Nanobody changes against a DinB-like domain from Gemmataceae, worked through one design at a time

Target, a DinB-like domain-containing protein (the sequence may be one domain of it): MTPPKHPAGEHQPNPNPTPESRAACVAQLESLADQLVAAVAGLDADQLGTKYVNWTIRQIIAHLADSHANAFIRFKWALTEDHPTIKAYKQWEWSQLPDGDLDPSLSIPLIAALHARWAYLVKQLRPKDFAKTFLHPEGGKVYTLDSALEMYAWHGRHHTAQITWIRQNRGW
Starting binder, a 116-residue nanobody: EVQLVESGGGLVQAGGSLGLSCSASGLTIGNDWMGWYRQAPGKQREFVARIFFGDLIYYADTVKGRFTISRDNAKNTVYLQMNSLKPEDTAVYYCSSISTSFKIYWGQGTLVTVSS

Predicted starting complex, target first:
Amino acid sequence: MTPPKHPAGEHQPNPNPTPESRAACVAQLESLADQLVAAVAGLDADQLGTKYVNWTIRQIIAHLADSHANAFIRFKWALTEDHPTIKAYKQWEWSQLPDGDLDPSLSIPLIAALHARWAYLVKQLRPKDFAKTFLHPEGGKVYTLDSALEMYAWHGRHHTAQITWIRQNRGW
Amino acid sequence: EVQLVESGGGLVQAGGSLGLSCSASGLTIGNDWMGWYRQAPGKQREFVARIFFGDLIYYADTVKGRFTISRDNAKNTVYLQMNSLKPEDTAVYYCSSISTSFKIYWGQGTLVTVSS
């Protein structure tokens, strides 16, 4: 079967964030590493090399580590600077570096520790801090911390769903 | 050789309690990632509870307030105390570890059946 473009659906922006919707996003960040352990449960080295279109399962998980490390840094820039322009990174080229082929047991604990620290930071923010912004230079996109939080919570679901789709499609 | 062995599964009525344990051999639990996962028939394995760095504890929303993960490093064992059990908690429960050798280890599982 052809893998769907959005196995967890497209990201839907929330124009009216609430304390409850923010807490749900934080909970998704806090649990992502655990969801990834479940998603790769019992897969062997050959199975972890299976592609979802262009990325292997190993590369998908390494990408989550890289992407969310960048995201956490972007949060800190937005909190400490006035509307900073963040550094875009070349995610395809990063995924092709040798560490993109590491076993998920190396990337998953990194994600867990990163997300624990990121979740702690977000829980301490005042409501007005979520309106702070950063500029992504590609396409000139402006993110609030609210919109970034929501997008990265979805991003974790999106990539987890790529892995679970592979398992369902293969009968694993 | 690393082995994780779950025990304590069985049949329990809704509202009851059950304690699971996971004994590790071939590795020292220490501050390593130790987690409980479960899999109901026809469903994907799902997260239940995890302890990392000694006290970085997380629970799935569906078990929060009812389940408690703990460990005893002297016995090289991790525990899952399950209270206020529901039929929806029926599953095979698996212990998992990510050791300092950066490999994910799994136990064989123990069946928990919660009857209404």
């Amino acid at each position: 079967m052809t893998p769907p473009k959005h196995p967890a659906g497209e990201h839907q922006p929330n124009p009216n964030p609430t304390p409850e919707s923010r807490a749900a996003c934080v909970a998704q960040l806090e649990s992502l590493a655990d969801q990834l352990v479940a998603a790769v449960a019992g897969l062997d080295a050959d199975q972890l090399g299976t592609k979802y279109v262009n990325w292997t399962i190993r590369q998908i998980i390494a990408h989550l580590a890289d992407s969310h490390a960048n995201a956490f840094i972007r949060f800190k820039w937005a909190l400490t600077e006035d509307h900073p322009t963040i550094k875009a990174y070349k995610q395809w080229e990063w995924s092709q570096l040798p560490d993109g082929d590491l076993d998920p047991s190396l990337s998953i604990p990194l994600i867990a520790a990163l997300h624990a620290r990121w979740a702690y930071l977000v829980k301490q923010l005042r409501p007005k801090d979520f309106a702070k912004t950063f500029l992504h230079p590609e396409g000139g996109k402006v993110y609030t911390l609210d919109s970034a939080l929501e997008m990265y919570a979805w991003h974790g679901r999106h990539h987890t769903a790529q892995i679970t789709w592979i398992r369902q499609n293969r009968g694993w | 050789e690393v082995q994780l062995v779950e025990s304590g599964g069985g049949l329990v009525q809704a509202g009851g309690s059950l304690g699971l344990s996971c004994s590790a051999s071939g590795l020292t639990i220490g501050n390593d990632w130790m987690g409980w996962y479960r899999q109901a028939p026809g469903k994907q394995r799902e997260f239940v509870a995890r302890i990392f760095f000694g006290d970085l504890i997380y629970y799935a929303d569906t078990v929060k307030g009812r389940f408690t993960i703990s460990r005893d490093n002297a016995k090289n064992t991790v525990y899952l105390q399950m209270n206020s059990l529901k039929p929806e908690d029926t599953a095979v429960y698996y212990c998992s570890s990510i050791s300092t050798s950066f490999k994910i280890y799994w136990g064989q599982g123990t069946l928990v059946t919660v009857s209404s």

Numbering is sequential along each chain as shown, so it won't match the usual antibody schemes. The structures and the rankings here both came from a prediction model; nobody has measured binding in an assay.

The site is mostly helical. One stretch of the target offers acidic Glu30 and Asp34, with Ser31 between them, then greasy Ala33, Val37, Ala38 and Val40. Facing it is a second stretch with Ser105, Leu106, Ile108, Pro109, Ala112, Ala113 and Ala116. So a binder meets a small acidic patch beside a broad, shallow, nonpolar surface. In the starting nanobody, CDR1 placed Trp33 over the nonpolar part, CDR2 placed Arg50 in a salt bridge with the target's Asp34, and CDR3 lay along Ser105. Framework residues Tyr37, Gln44, Arg45, Phe47 and Trp106 filled in the edge.

Each design below changed the incumbent, meaning the best-predicted binder up to that point. The starting nanobody was the first incumbent.

1. The changes were F53L and Y58F in CDR2 and I104T in CDR3. Phe53 had only a marginal contact with the target's Ala113, Tyr58 rested against Glu30, and Ile104 sat against Ser105. Predicted binding was greatly reduced, and the incumbent stayed. Leu53 had no lasting contact, while Phe58 kept Glu30 and added Ser31. Thr104 held Ser105 only weakly, and the neighboring Lys103 lost its backbone hydrogen bond to that serine. A likely factor is that Thr104 is smaller and more polar than isoleucine, though three changes came together.

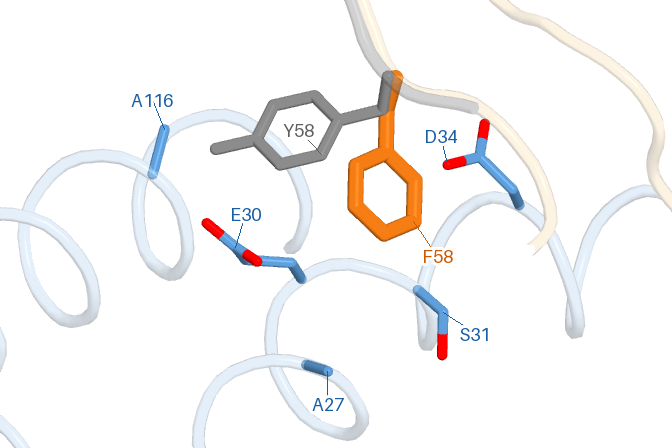
Close-up of Y58F, old side chain gray and new one orange, with the target's Ala27, Glu30, Ser31, Asp34 and Ala116 in blue. Dashes in these pictures mark polar contacts in a single prediction; the description keeps to bonds found in a majority of the models.

2. Both changes were in CDR3: I98L and I104V. Ile98 touched the target's Ser105, Ile108 and Pro109, and Ile104 touched Ser105. This design came out far behind in the prediction, so neither change was kept. The model did not settle on a reliable placement for the complex, which leaves no new contacts to compare. Both swaps were conservative, nonpolar for nonpolar at similar size, and nothing in the contacts explains so large a drop.

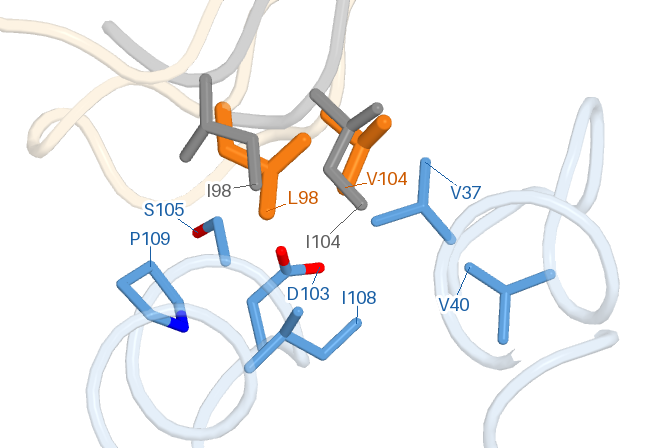
Close-up of I98L and I104V, with the target's Val37, Val40, Asp103, Ser105, Ile108 and Pro109.

3. Here W33Y in CDR1 was combined with Y58R in CDR2 and I98Y in CDR3. Trp33 covered the target's Ala33, Asp34, Val37, Ile108, Pro109 and Ala112; Tyr58 met Glu30; Ile98 met Ser105, Ile108 and Pro109. Predicted binding was about unchanged, and the incumbent held its place. Tyr33 kept only Ala112, and Tyr98 touched Val37 and Ile108. Arg58 touched Glu30 and Ser31 and formed a salt bridge with Asp34. Elsewhere, the binder's Gln44 gained contacts with Thr164 and Arg167, while Phe52 and Leu56 lost theirs. The new charge pairing may have offset the lost nonpolar contact.

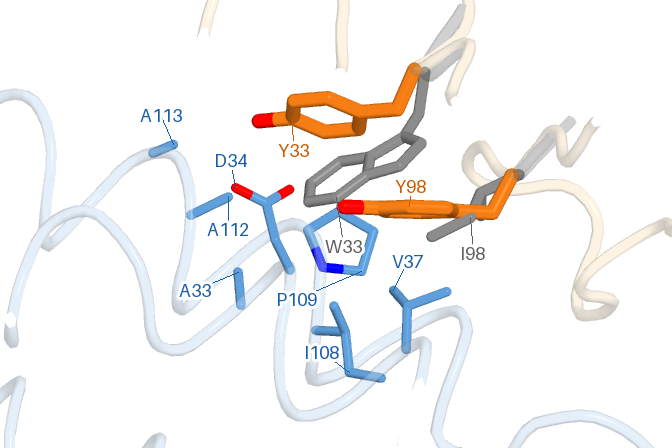
Close-up of W33Y and I98Y, with the target's Ala33, Asp34, Val37, Ile108, Pro109, Ala112 and Ala113.

4. This design carried R50W and Y58T in CDR2 and S96G in CDR3. Arg50 made the salt bridge with the target's Asp34, Tyr58 leaned on Glu30, and Ser96 had a slight contact with Val37. It ranked far worse than the incumbent, which was retained. The predicted complex was too uncertain to read contacts from. One plausible reason is that tryptophan cannot replace arginine's positive charge next to Asp34, but the other two changes could have contributed.

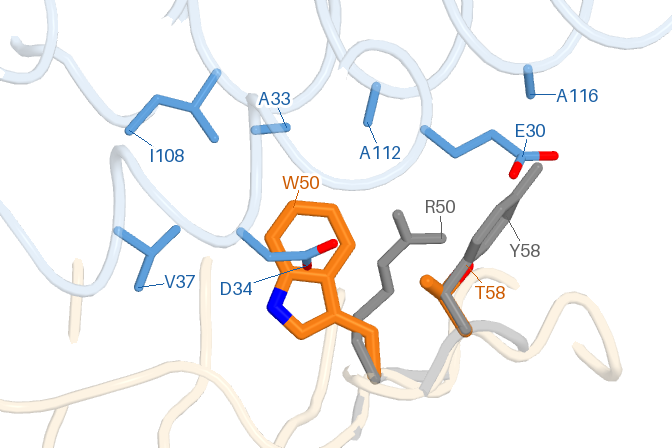
Close-up of Y58T and R50W, with the variant laid onto the earlier design's pose and the target's Glu30, Ala33, Asp34, Val37, Ile108, Ala112 and Ala116 shown.

5. The changes were F52W in CDR2 and F102Y in CDR3. Phe52 touched the target's Pro109. Phe102 touched Ser105 and Leu106, and its backbone also hydrogen-bonded to Ser105. The modelled interface improved, and this design became the new incumbent, carrying Trp52 and Tyr102 forward. Trp52 reached Ala112 and Ala113 as well as Pro109. Tyr102 kept Leu106 but not the contacts with Ser105, and Trp33 and Leu56 each lost a contact. The larger aromatic side chain at 52 probably suited the shallow nonpolar surface, although the two changes were never separated.

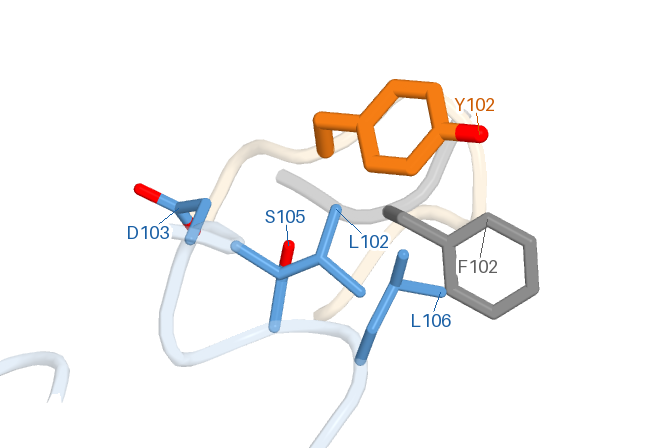
Close-up of F102Y, with the target's Leu102, Asp103, Ser105 and Leu106.

6. Two CDR2 residues changed: R50A and Y58I. Arg50 still held its salt bridge with the target's Asp34, and Tyr58 now lay against both Glu30 and Ser31. Predicted binding was much reduced, and the incumbent was left alone. Again the model gave no dependable placement, so the new side chains' contacts are unknown. Alanine removes the charge and nearly all the bulk of Arg50, which likely hurt, but Ile58 replaced a polar group beside the acidic patch at the same time.

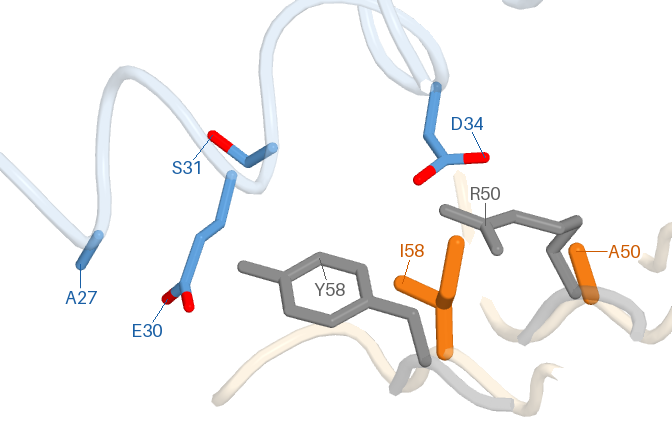
Close-up of Y58I and R50A, with the variant laid onto the earlier design's pose and the target's Ala27, Glu30, Ser31 and Asp34 shown.

7. Y58R in CDR2 was paired with I104M in CDR3. Tyr58 touched the target's Glu30 and Ser31, and Ile104 touched Ser105. This design came out ahead in the prediction and replaced the incumbent, so Arg58 and Met104 were carried forward. The arginine side chain hydrogen-bonded to the backbone of Glu30, touched Ser31 and formed a salt bridge with Asp34. Met104 kept Ser105 and added Val37 and Val40. Positive charge near acid and a longer nonpolar side chain near valines both make sense here, but the gain can't be divided between them.

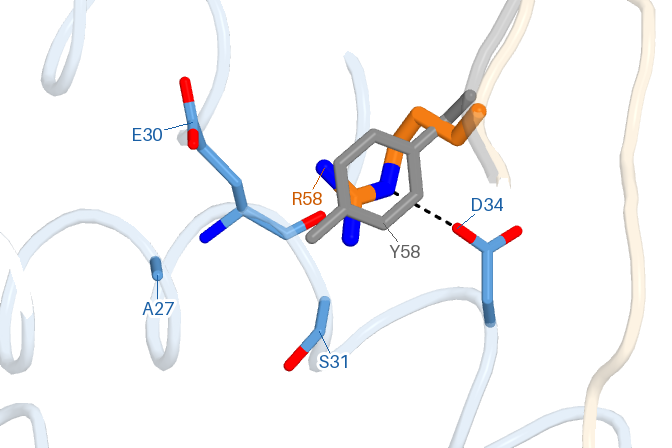
Close-up of Y58R, with the target's Ala27, Glu30, Ser31 and Asp34.

8. The changes were W52Q in CDR2, with I98F and Y102W in CDR3. Trp52 touched the target's Pro109 and Ala113, and Ile98 touched Ser105 and Pro109. Tyr102 touched Leu106, with its backbone hydrogen-bonded to Ser105. The design ranked far worse, and the incumbent remained. Gln52 had no lasting contact. Phe98 lay against Val37, Ile108 and Pro109, while Trp102 kept everything Tyr102 had. The clearest loss was at 52, where a polar side chain probably suited the nonpolar surface poorly.

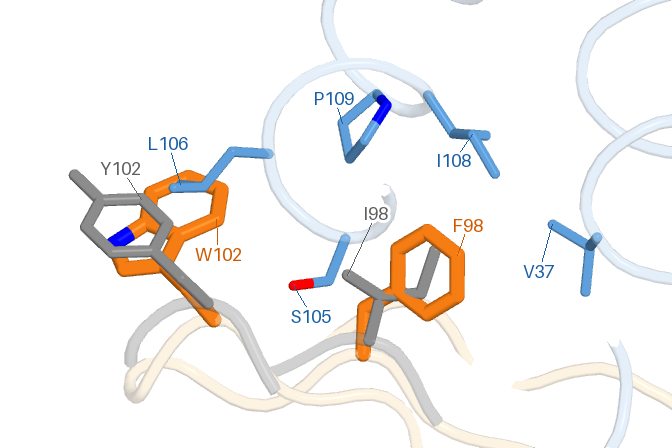
Close-up of I98F and Y102W, with the target's Val37, Ser105, Leu106, Ile108 and Pro109.

9. Both changes fell in CDR1: N31D and W33Y. Asn31 had no lasting contact with the target, while Trp33 touched Val37, Ile108 and Ala112. The prediction barely distinguished this design from the incumbent, which was kept. Asp31 also made no lasting contact. Tyr33 held on to Ala112 and hydrogen-bonded to Asp34; Ile98 gained Ile108, and Met104 lost Ser105. The new polar contact may have made up for the smaller nonpolar one.

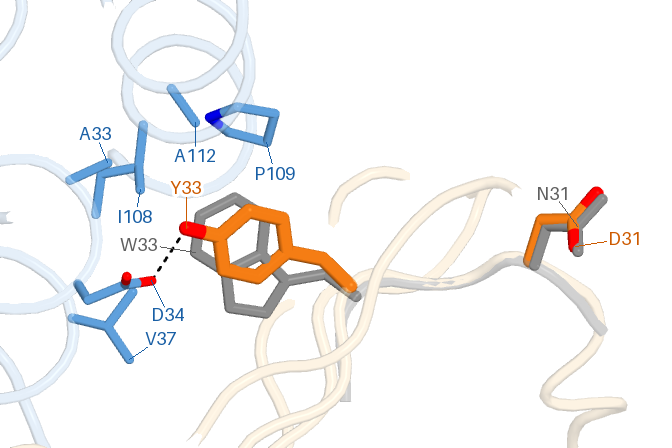
Close-up of W33Y and N31D, with the target's Ala33, Asp34, Val37, Ile108, Pro109 and Ala112.

10. This time W33R in CDR1 came with W52L in CDR2. Trp33 touched the target's Val37, Ile108 and Ala112, and Trp52 touched Pro109 and Ala113. The modelled interface deteriorated badly, and neither change was adopted. Arg33 did form a salt bridge with Asp34, but its nonpolar contacts were gone. Leu52 had no lasting contact, and Arg58 lost its hydrogen bond to Glu30's backbone. It seems the extra charge pairing did not pay for two lost aromatic side chains.

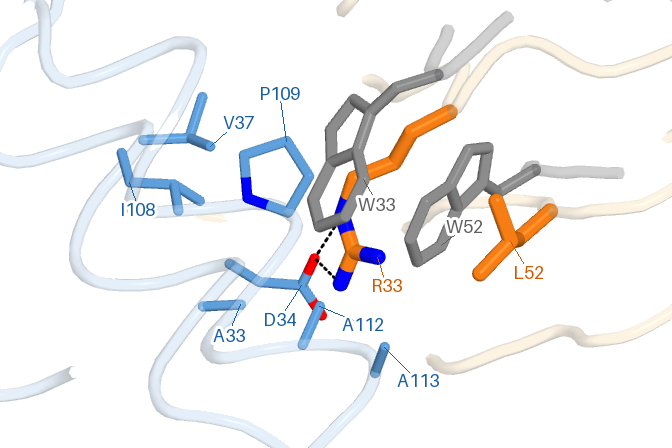
Close-up of W33R and W52L, with the target's Ala33, Asp34, Val37, Ile108, Pro109, Ala112 and Ala113.

11. W33I in CDR1 was joined by M104T in CDR3. Trp33 made the same three contacts as before, and Met104 touched the target's Val37, Val40 and Ser105. Predicted binding fell sharply, and the incumbent stood. With no trustworthy placement, the new contacts can't be described. Isoleucine lacks an aromatic ring and threonine is short and polar, so either could have cost nonpolar contact.

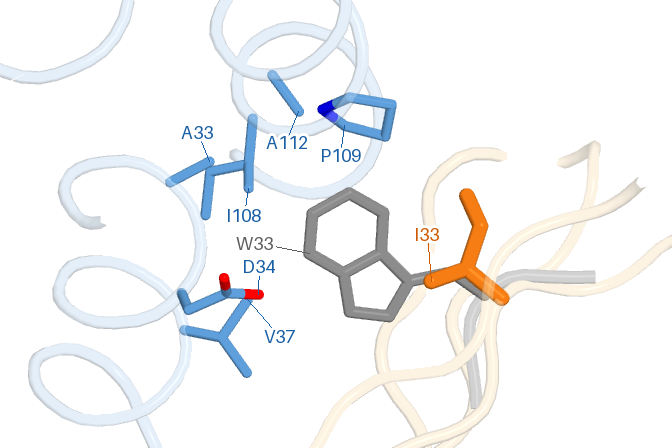
Close-up of W33I, with the variant laid onto the earlier design's pose and the target's Ala33, Asp34, Val37, Ile108, Pro109 and Ala112 shown.

12. Two CDR3 changes were made, I98F and Y102F. Ile98 touched the target's Ser105 and Pro109; Tyr102 touched Leu106 and hydrogen-bonded to Ser105 through its backbone. The design ranked worse, and the incumbent was unchanged. Yet Phe98 kept both old contacts and added Val37 and Ile108, while Phe102 matched Tyr102 contact for contact. The contacts therefore don't account for the result.

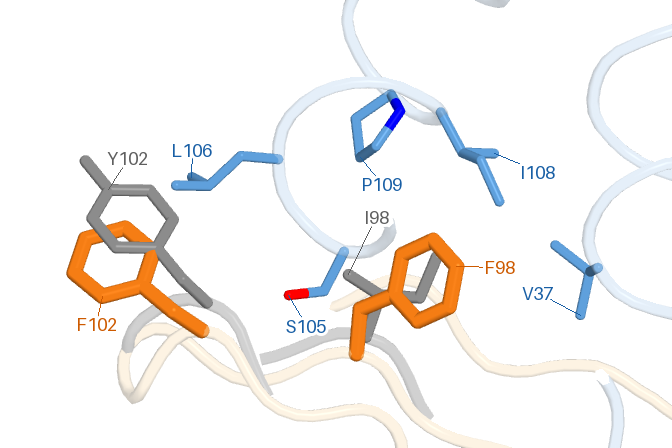
Close-up of I98F and Y102F, with the target's Val37, Ser105, Leu106, Ile108 and Pro109.

13. The changes were R50H and W52E in CDR2 and K103Y in CDR3. Arg50 paired with the target's Asp34, Trp52 touched Pro109 and Ala113, and Lys103 had a faint contact with Ser105. It finished far behind the incumbent, which was retained. The model's placement was again too unsure to interpret. Glutamate puts a negative charge where a large aromatic had met a nonpolar surface, a likely problem, but the share owed to each change is unknown.

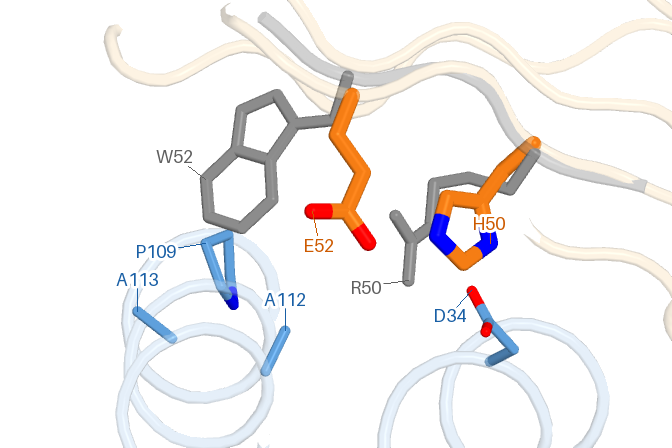
Close-up of W52E and R50H, with the variant laid onto the earlier design's pose and the target's Asp34, Pro109, Ala112 and Ala113 shown.

14. In CDR3, S96Y was combined with M104Q. Ser96 made slight contact with the target's Val37, and Met104 touched Val37, Val40 and Ser105. Predicted binding was reduced, so the incumbent carried on. Tyr96 made a fuller contact with Val37, and Trp33 gained Pro109, but Gln104 kept only Ser105. Glutamine is similar in length to methionine but polar, which may explain its loss of the two valines.

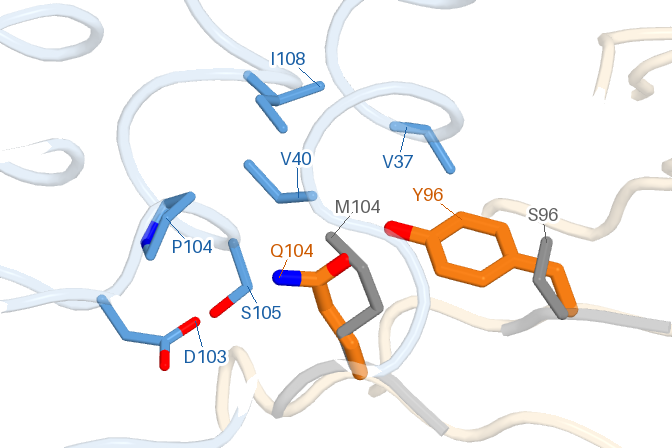
Close-up of M104Q and S96Y, with the target's Val37, Val40, Asp103, Pro104, Ser105 and Ile108.

15. The changes were W33Y in CDR1, with F53I and R58N in CDR2. Trp33 touched the target's Val37, Ile108 and Ala112, and Phe53 had no lasting contact. Arg58 had its salt bridge with Asp34, its hydrogen bond to Glu30's backbone and its contact with Ser31. This design ranked better and became the incumbent with all three changes. Tyr33 kept Ala112 and hydrogen-bonded to Asp34; Ile53 still touched nothing lasting. Asn58 gave up the salt bridge but hydrogen-bonded to Glu30's backbone, Ser31 and Asp34. Arg50 and Gln44 also gained hydrogen bonds to the target's backbone. The added polar contacts probably helped, though no single change can be credited.

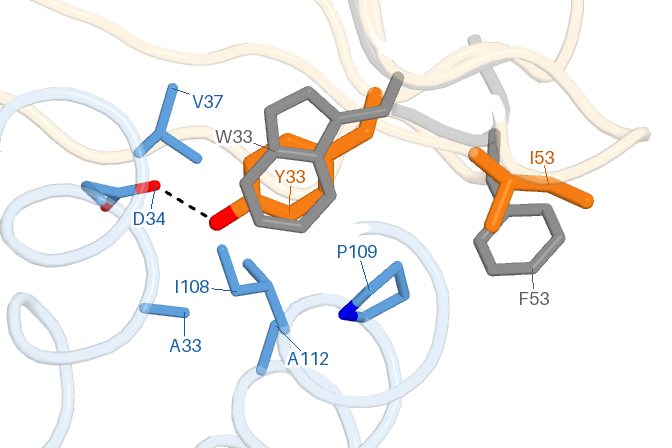
Close-up of W33Y and F53I, with the target's Ala33, Asp34, Val37, Ile108, Pro109 and Ala112.

That last incumbent was the overall best, predicted to be far better than the start. It differed by W33Y, F52W, F53I, Y58N, F102Y and I104M.

Final binder: EVQLVESGGGLVQAGGSLGLSCSASGLTIGNDYMGWYRQAPGKQREFVARIWIGDLINYADTVKGRFTISRDNAKNTVYLQMNSLKPEDTAVYYCSSISTSYKMYWGQGTLVTVSS

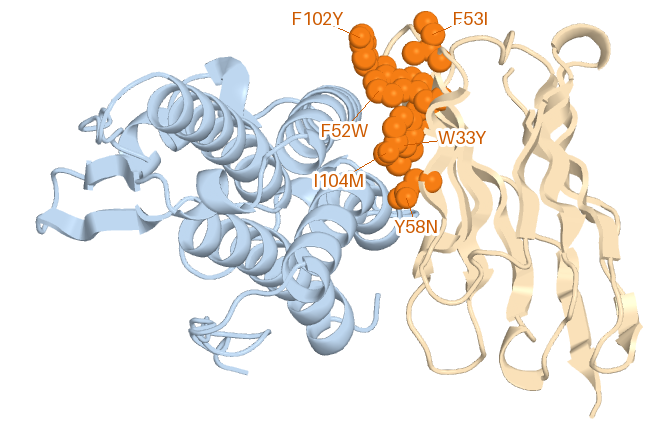
The whole final complex, target pale blue and binder pale orange, with the side chains that differ from the start as orange spheres.

What does this target want from a binder? Beside Glu30 and Asp34, the predictions favor keeping Arg50: tryptophan, alanine and histidine all went with large losses, always alongside other changes. At 58, they favor a side chain that can hydrogen-bond to this patch, such as asparagine or arginine. Phenylalanine, threonine and isoleucine appeared only in designs that lost badly, so being polar is not enough on its own.

Over Pro109 and the alanines, the predictions favor a large aromatic at 52, with tryptophan the best seen; glutamine, leucine and glutamate all sat in much weaker designs. At 33, tryptophan and tyrosine both served, while arginine and isoleucine came with heavy losses.

In CDR3, methionine at 104 suits Val37 and Val40, and threonine, valine and glutamine there are best avoided. Isoleucine at 98 is the safe choice, since leucine and phenylalanine came with losses and tyrosine brought no gain. Tyrosine at 102 is reasonable, but the evidence for it over phenylalanine is tangled with other changes. Position 53 had little contact with any side chain tried, so it offers no clear lesson.